This site poses a problem of charge. The target, the phosphate transport regulator from Clostridia, offers a mostly helical surface crowded with acidic side chains: Glu151, Glu152, Asp155, Asp156, Glu193, Asp197 and Glu200 along the helices, with Asp75 and Asp76 at one edge. Among them lies a smaller, greasier patch around Met141, Val145, Cys201 and Val204, with Lys205 beside it. A binder has to answer the negative charge and also fill the nonpolar patch.

Target sequence: MARKGENEYFTLFVKMSEVALRTHKMLTEILTDFEPDKLSEQLERLHELESEGDRHTHELMKRVAKDFVTPIERDDIIALGRELDDITDNIEDILIKIYMYNIKSITPEAMDILKVVGQCCEKVNNLVVEFPNFRRSDSIMKDIVEINHLEELGDDLYIQAFRSLYAKGGDPLEVIAWSEVYRQLEKCCDTCEHAADVVECVIVKNT

The binder is a nanobody, numbered sequentially along its chain.

Starting nanobody: QVQLQESGGGLVQAGGSLRLSCAASGNTRHIRVMGWYRQAPGKEREFVAAINRPGRPSYADSVKGRFTISRDNAKNTVYLQMNSLKPEDTAVYYCASRLGEYWGQGTQVTVSS

Here is the predicted structure of the unmutated complex.
């Protein structure tokens, strides 16, 4: 029953980033031992994680609307919460697209990009764990710089995967499907970078 | 290495407007948050406004409603539109990025009564 004002917001950010990590881990397991006939069941399991993240987002939005005092500006809480929720949603969308396009096997290029997505998610989690200390921490900027580096790596891998896809050619439906999946993978890295941008702006504004 | 170059400062009457620009050049790939700071004589440098790459702005309370920050990513340039200027806004305005790793040379803004 005790209210912890500032700690509640930072705790919710951590919970949301942890859901993203667990969603990435589950997706990696699904794609590593890929069984297309089980995708409908696997989508339900992955969606349960997205629902958990959504409940944290709803709690965050309720608190920011109701609390008289917040630890940082309300618009910043809303922006960071939205970006963190989008990470989980965008990871789930990878599997949704694999199902929608009836993909039967996973390319090694997809697994390479997905590994970078996981590294981005880990750094975002490190970032939000340290976020309560943002006025004193030197490590937050190092995490932000590393997220920028990882997004650059993800983008480079995406470009290489896209070029390889078109160089091979073949069935146009497969090319369309994989173009969309590769784009979704890169979008996950970009969303992690957007979360880092919100944190950087909070630090700039309050220090 | 990144270079930040401010322009647009000058002398203006109270109630007037100025628009500052900050052009970034060099290795700008990792320059995502850019901001404006100011320093009046005998005072500490203070935050004015910042903007991220998608264009979401942040403002100090003292300038909210009067100043507008914007950016043109194609030009690597950030703008600060300063309206309803007050003598208290008189300062050297600096463009900065990466929590102060990169700073411009500054541009003088003087608001006369």
């Amino acid at each position: 029953m005790a209210r912890k004002g500032e700690n509640e917001y930072f705790t919710l950010f951590v919970k949301m980033s942890e859901v993203a990590l667990r969603t990435h881990k589950m997706l990696t397991e699904i794609l590593t031992d890929f069984e297309p006939d089980k995708l409908s069941e696997q989508l339900e399991r992955l969606h349960e994680l997205e629902s958990e993240g959504d409940r944290h987002t709803h709690e965050l939005m309720k608190r920011v609307a109701k609390d008289f005092v917040t630890p940082i500006e309300r618009d910043d809480i809303i922006a960071l919460g939205r970006e963190l929720d989008d990470i989980t949603d965008n990871i789930e969308d990878i599997l949704i697209k694999i199902y929608m396009y009836n993909i039967k096997s996973i390319t090694p290029e997809a697994m390479d990009i997905l590994k970078v997505v996981g590294q981005c998610c880990e750094k975002v989690n490190n970032l939000v764990v340290e976020f309560p200390n943002f006025r004193r921490s030197d490590s937050i900027m190092k995490d932000i710089v590393e997220i920028n580096h990882l997004e650059e790596l993800g983008d480079d891998l995406y470009i290489q995967a896209f070029r390889s896809l078109y160089a091979k050619g073949g069935d146009p439906l497969e090319v369309i499907a994989w173009s969309e999946v590769y784009r979704q993978l890169e979008k996950c890295c970009d969303t992690c970078e957007h979360a880092a941008d919100v944190v950087e702006c909070v630090i700039v504004k309050n220090t | 290495q990144v270079q930040l170059q401010e322009s647009g400062g000058g002398l203006v009457q109270a109630g007037g407007s100025l628009r500052l620009s900050c052009a970034a050049s060099g290795n700008t790939r990792h320059i995502r948050v850019m901001g404006w700071y100011r320093q009046a004589p005998g005072k500490e440098r203070e935050f004015v406004a910042a903007i991220n790459r998608p264009g979401r702005p942040s403002y100090a309370d003292s300038v909210k409603g009067r100043f507008t920050i914007s950016r043109d990513n194609a030009k690597n340039t950030v703008y600060l539109q300063m309206n309803s200027l007050k003598p208290e806004d008189t300062a050297v305005y600096y463009c900065a990025s990466r929590l102060g790793e990169y700073w411009g040379q500054g541009t003088q803004v003087t608001v006369s009564s």

In the starting model, Arg29, His30, Arg32 and Val33 of CDR1 faced the acidic helices, Asn52, Arg56 and Ser58 of CDR2 covered Cys201, the Asp75–Asp76 edge and Lys205, and Arg98 and Leu99 of CDR3 met the greasy patch. All structures and outcomes here are expectations from a structure prediction model, not measurements, and real binding may differ.

## Trial 1: positions 29 and 58

The mutations p.Arg29His in CDR1 and p.Ser58Glu in CDR2 were made together in the starting design. The variant was less likely to bind, by the model, so the start remained the best design so far. Arg29 had formed a salt bridge with the target's Glu152, and Ser58 had rested on Lys205; the variant gave no reliable placement for either replacement. Histidine is a weaker positive partner for an acid, which may have contributed. Glu58 looks suited to Lys205 by charge, so the contacts do not explain its part, and the two effects cannot be separated.

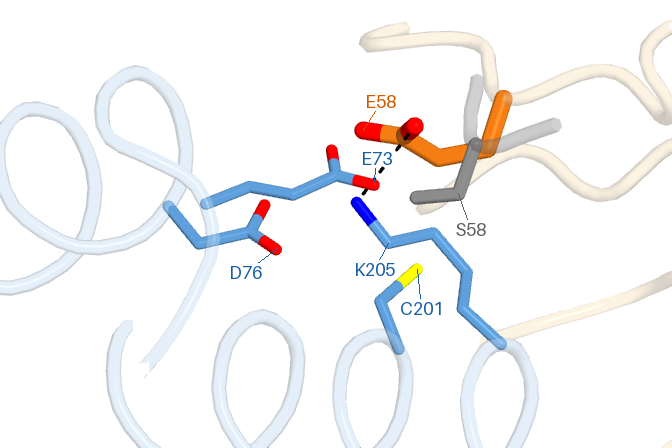
Close-up of p.Ser58Glu with target residues Glu73, Asp76, Cys201 and Lys205; the old side chain is gray, the new one orange and the target blue. Only one of the repeated predictions is pictured each time, with dashes for its possible hydrogen bonds; a bond that most other predictions lack is treated as absent in the text.

## Trial 2: positions 32 and 58

Next came p.Arg32Val in CDR1 with p.Ser58Lys in CDR2. Predicted affinity was lower, and the starting design was kept. Arg32 had made salt bridges with the target's Glu193 and Asp197, while Ser58 touched Lys205. Valine carries no charge to offer the two acids, and Lys58 would bring a positive charge towards another; either could have hurt, but the pair was tested only as a unit.

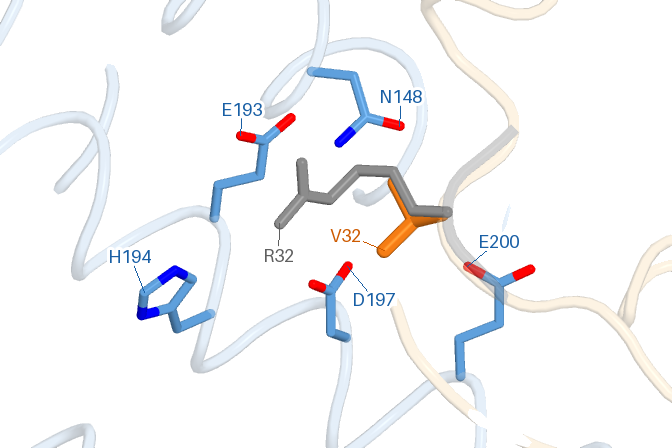
Close-up of p.Arg32Val, laid onto the earlier design's pose, with target residues Asn148, Glu193, His194, Asp197 and Glu200.

## Trial 3: position 52

A single mutation, p.Asn52Met, was made in CDR2. The modelled interface improved, and this variant became the best design so far. Asn52 had lain against the target's Cys201 alone; Met52 also reached Asp197 and Val198. Its longer, nonpolar side chain probably covers more of this surface. The gain came even though Arg56 lost a hydrogen bond to the backbone of Asp75.

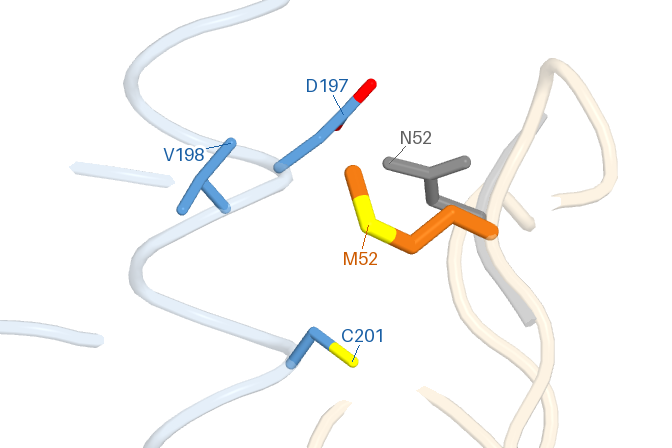
Close-up of p.Asn52Met with target residues Asp197, Val198 and Cys201.

## Trial 4: position 30

The mutation p.His30Arg was made in CDR1, now alongside Met52. It ranked far lower, and the Met52 design stayed in place. His30 had packed against the target's Asn148 and hydrogen-bonded to Glu152. An arginine near Glu152 looks sensible, yet the model found no dependable arrangement. One possible reason is repulsion within the binder, since Arg30 joined Arg29 and Arg32 in a tight positive cluster.

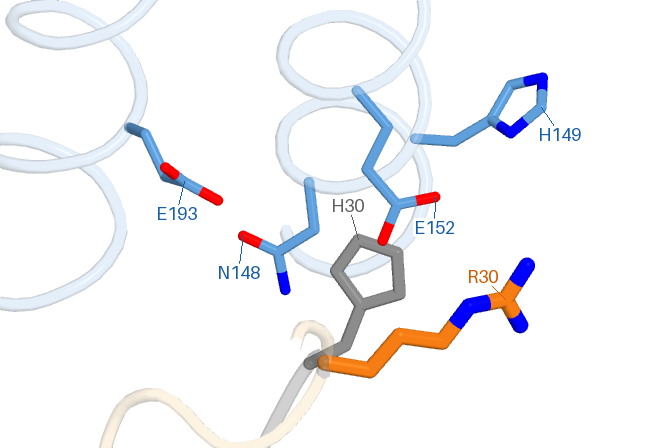
Close-up of p.His30Arg with target residues Asn148, His149, Glu152 and Glu193.

## Trial 5: positions 30 and 56

Here p.His30Arg was combined with p.Arg56Tyr in CDR2. Together they were expected to reduce affinity greatly, so the Met52 design was retained. Arg56 had held a salt bridge with the target's Asp76, though it also sat near the like-charged Lys205. Tyrosine is neutral and cannot replace that salt bridge. Because p.His30Arg had already done as badly alone, the share due to Tyr56 stays unknown.

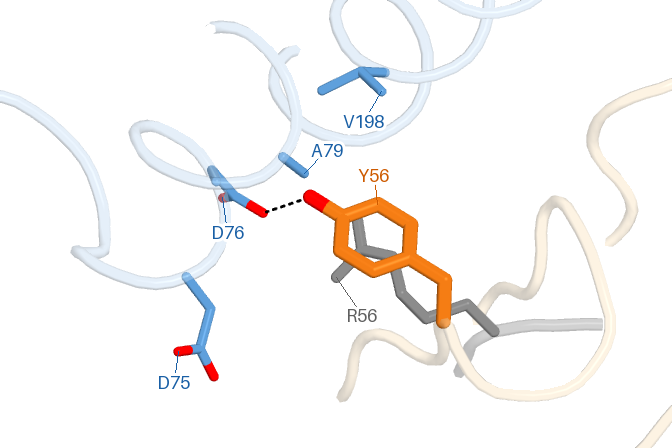
Close-up of p.Arg56Tyr with target residues Asp75, Asp76, Ala79 and Val198.

## Trial 6: positions 29 and 33

Two CDR1 mutations, p.Arg29Ile and p.Val33Ala, were introduced together. By the model, the variant was much less likely to bind, and the Met52 design carried on. Arg29 had bridged to the target's Glu152 and Asp155, and Val33 had packed against Glu200 and Cys201. Isoleucine brings no charge to the acids and alanine fills less space, so both changes plausibly cost something, in unknown proportion.

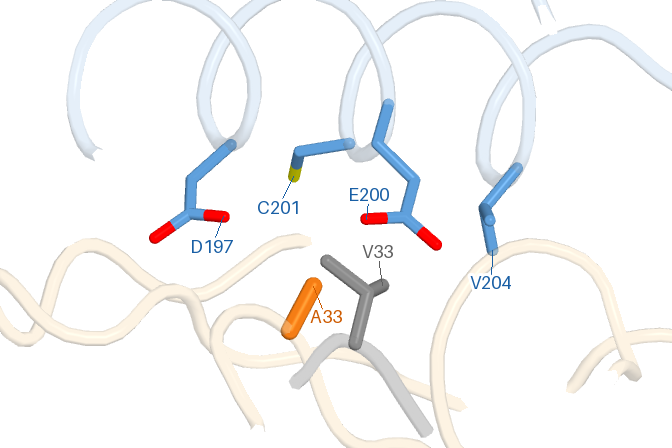
Close-up of p.Val33Ala with target residues Asp197, Glu200, Cys201 and Val204.

## Trial 7: position 32

The mutation p.Arg32Asp was tested alone in CDR1. The modelled interface deteriorated badly, leaving the Met52 design as the best so far. Arg32 had paired with the target's Glu193 and Asp197. Aspartate reverses the charge, so repulsion from those two acids is the likely cause.

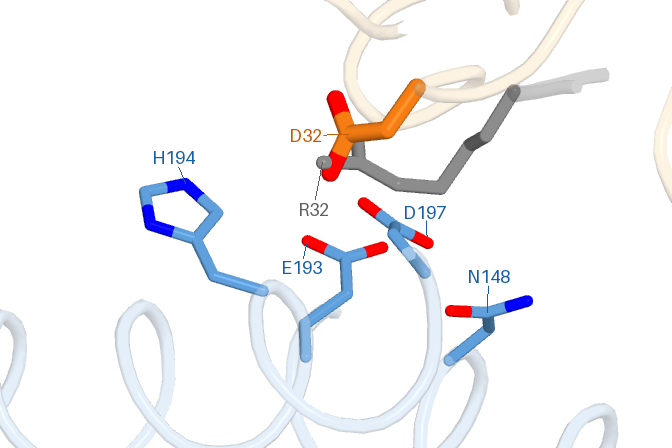
Close-up of p.Arg32Asp with target residues Asn148, Glu193, His194 and Asp197.

## Trial 8: positions 33 and 56

This variant joined p.Val33Arg in CDR1 to p.Arg56Thr in CDR2. Its predicted affinity was far lower, and the Met52 design was kept. Val33 had packed on the target's Glu200 and Cys201, and Arg56 had bridged to Asp76. Threonine is neutral and short, so losing that bridge is a plausible cost. Arg33 could in principle pair with Glu200, but no trustworthy pose showed it doing so, and the two mutations cannot be judged separately.

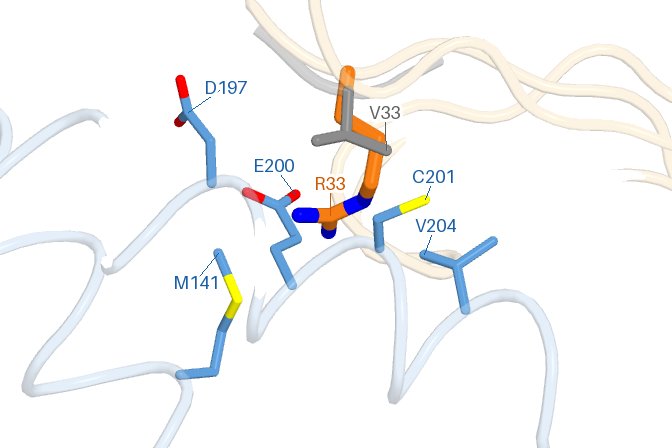
Close-up of p.Val33Arg, laid onto the earlier design's pose, with target residues Met141, Asp197, Glu200, Cys201 and Val204.

## Trial 9: position 101

In CDR3, p.Glu101Gly was made by itself. The variant ranked higher and became the best design so far, now carrying Met52 and Gly101. Neither Glu101 nor Gly101 held a steady contact with the target, so the benefit must be indirect. Removing a negative charge from a binder facing an acidic surface may help. Nearby, Arg98 gave up Met141 for Val204, with hydrogen bonds to that residue's backbone and to Thr207, while Leu99 lost its contact with Ile203.

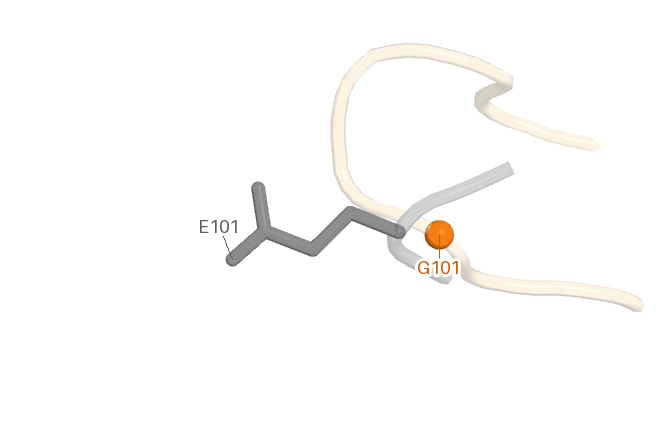
Close-up of p.Glu101Gly, where no target residue is close enough to be drawn.

## Trial 10: positions 33 and 99

The pair p.Val33Lys in CDR1 and p.Leu99His in CDR3 was tried next. It was expected to reduce affinity strongly, and the Gly101 design remained the best. Val33 had touched the target's Glu200, and Leu99 had packed against Met141, Val145 and Glu200. Swapping two nonpolar side chains for polar ones probably suits the greasy patch poorly, though the trial does not show which swap mattered more.

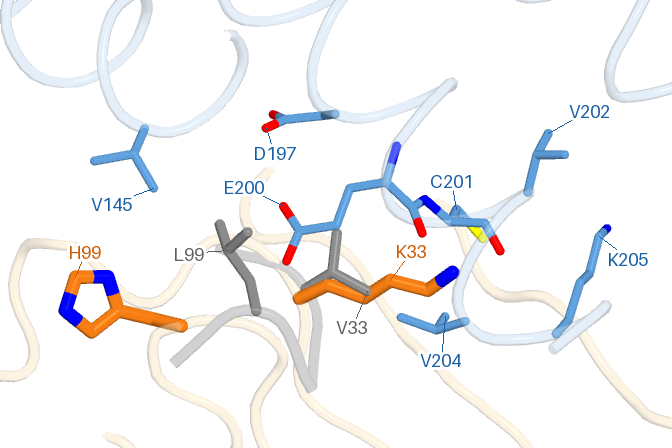
Close-up of p.Leu99His and p.Val33Lys, laid onto the earlier design's pose, with target residues Val145, Asp197, Glu200, Cys201, Val202, Val204 and Lys205.

## Trial 11: positions 30 and 32

Two CDR1 mutations, p.His30Arg and p.Arg32His, were made together. This variant was more likely to bind, by the model, and both were carried forward. Arg30 formed a salt bridge with the target's Glu152, replacing His30's contacts with Asn148 and His149. His32 still packed on Glu193 and Asp197, added Asn148, and hydrogen-bonded to Glu193 in place of Arg32's salt bridges. Arg29 shifted its salt bridges to Asp155 and Asp156. Arg30 had failed beside Arg32, so relieving that crowding of positive charge may be what His32 contributed.

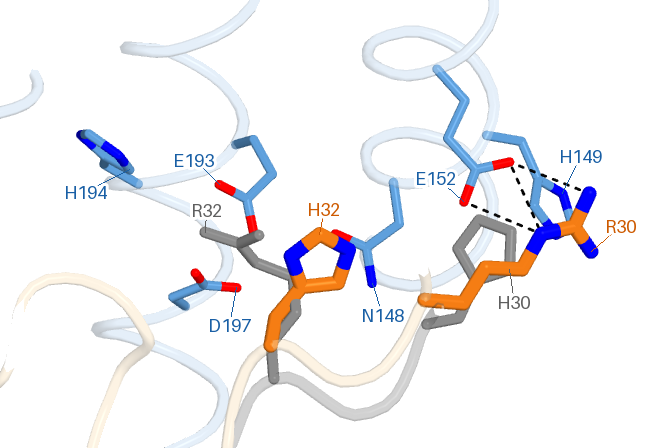
Close-up of p.Arg32His and p.His30Arg with target residues Asn148, His149, Glu152, Glu193, His194 and Asp197.

## Trial 12: position 56

The mutation p.Arg56Tyr was now made alone in CDR2. Predicted affinity fell, and the Arg30–His32 design was kept. Arg56 had bridged to the target's Asp76, hydrogen-bonded to the backbone of Asp75 and packed on Ala79; Tyr56 made no lasting contact. A neutral ring probably cannot stand in for a positive charge at this acidic edge. Contacts from Arg29 and Arg30 to Glu152 also disappeared.

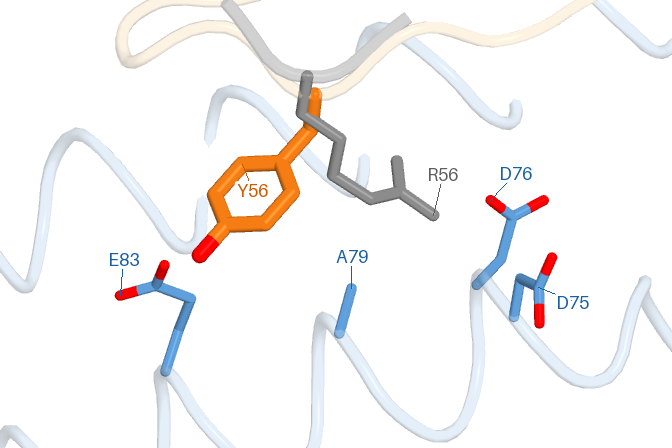
Close-up of p.Arg56Tyr with target residues Asp75, Asp76, Ala79 and Glu83.

## Trial 13: position 56

At the same CDR2 position, p.Arg56His was tested. The variant ranked lower, so Arg56 stayed. His56 kept more than tyrosine had, packing on the target's Asp75 and Ala79 and hydrogen-bonding to Asp76, but the salt bridge was gone. Histidine's weaker positive character is the likely shortfall. Arg98 also lost its hydrogen bonds to the backbones of Val204 and Thr207.

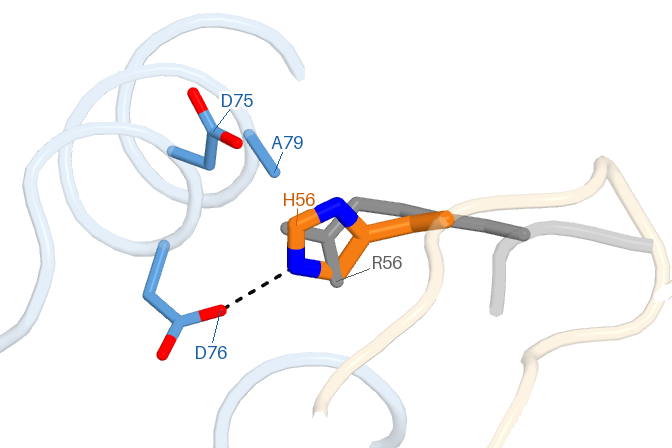
Close-up of p.Arg56His with target residues Asp75, Asp76 and Ala79.

## Trial 14: positions 56 and 98

Methionine was placed at two sites, with p.Arg56Met in CDR2 and p.Arg98Met in CDR3. The modelled interface became much worse, and the Arg30–His32 design held its place. Arg56 had served the Asp75–Asp76 edge, and Arg98 had packed on the target's Val204 and hydrogen-bonded to Thr207. Methionine can offer neither a charge nor comparable hydrogen bonding, but the two losses were not isolated.

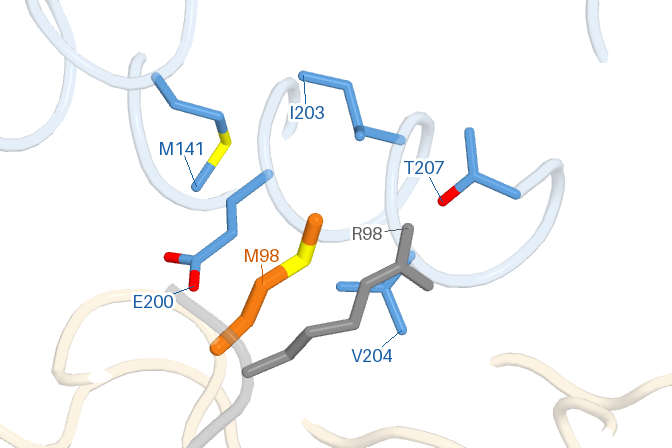
Close-up of p.Arg98Met with target residues Met141, Glu200, Ile203, Val204 and Thr207.

## Trial 15: positions 52 and 58

Two CDR2 mutations, p.Met52Ser and p.Ser58Asn, were combined. They were expected to enhance affinity, and the variant became the best design so far. Ser52 kept only the contact with the target's Asp197, giving up Val198 and Cys201. Asn58 packed on Cys201 and Lys205 and hydrogen-bonded to Lys205, which its larger polar side chain may favor over serine. Nearby, Arg53 gained a salt bridge with Glu151 and a hydrogen bond from its own backbone to Asp197. The credit cannot be divided.

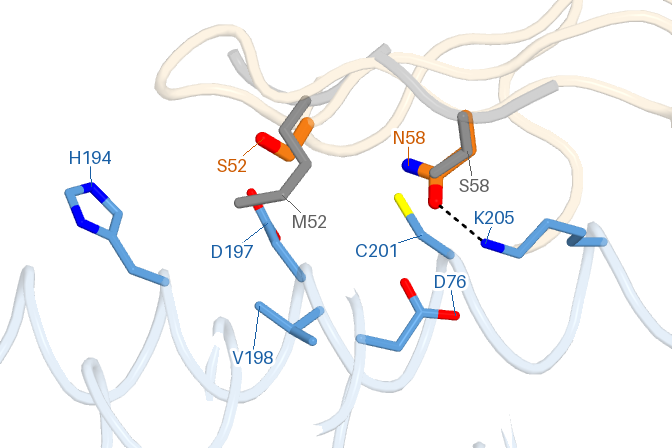
Close-up of p.Met52Ser and p.Ser58Asn with target residues Asp76, His194, Asp197, Val198, Cys201 and Lys205.

## What this target wants from a binder

The design from trial 15 was the overall best, and it ranked far higher than the start. It carries Arg30, His32, Ser52, Asn58 and Gly101.

Final nanobody: QVQLQESGGGLVQAGGSLRLSCAASGNTRRIHVMGWYRQAPGKEREFVAAISRPGRPNYADSVKGRFTISRDNAKNTVYLQMNSLKPEDTAVYYCASRLGGYWGQGTQVTVSS

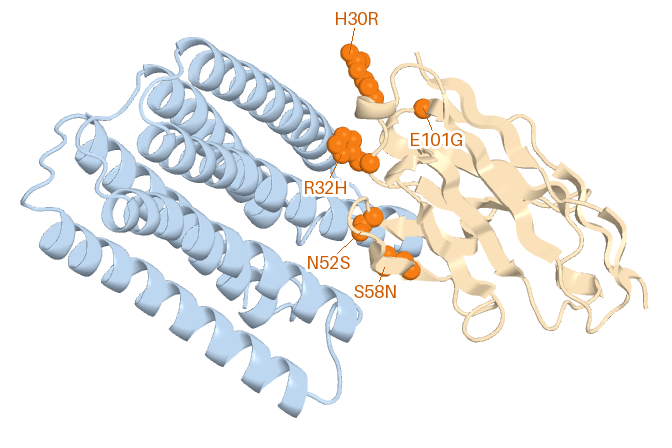
The whole final complex, with the target pale blue, the binder pale orange and the side chains that differ from the start as orange spheres.

The predictions favor positive charge placed with care. Arg56 has the firmest support: tyrosine and histidine each did worse alone, so a full positive charge seems to suit Asp75 and Asp76. Arg29, facing Glu152, Asp155 and Asp156, also appears worth keeping, though its replacements were tested only in pairs. Position 32 should not be acidic. Histidine works there beside Arg30, whereas Arg30 beside Arg32 did not.

Near the greasy patch, the predictions favor keeping Val33 and Leu99 nonpolar, and keeping Arg98 for Val204 and Thr207; this evidence too comes from paired mutations. Position 52 is more forgiving: methionine improved on asparagine, and serine later succeeded alongside Asn58. At position 58, neutral asparagine suits Lys205 in the final model, while both charged replacements appeared in losing pairs. At position 101, glycine is favored over glutamate, a reminder that a residue without direct contact can still matter.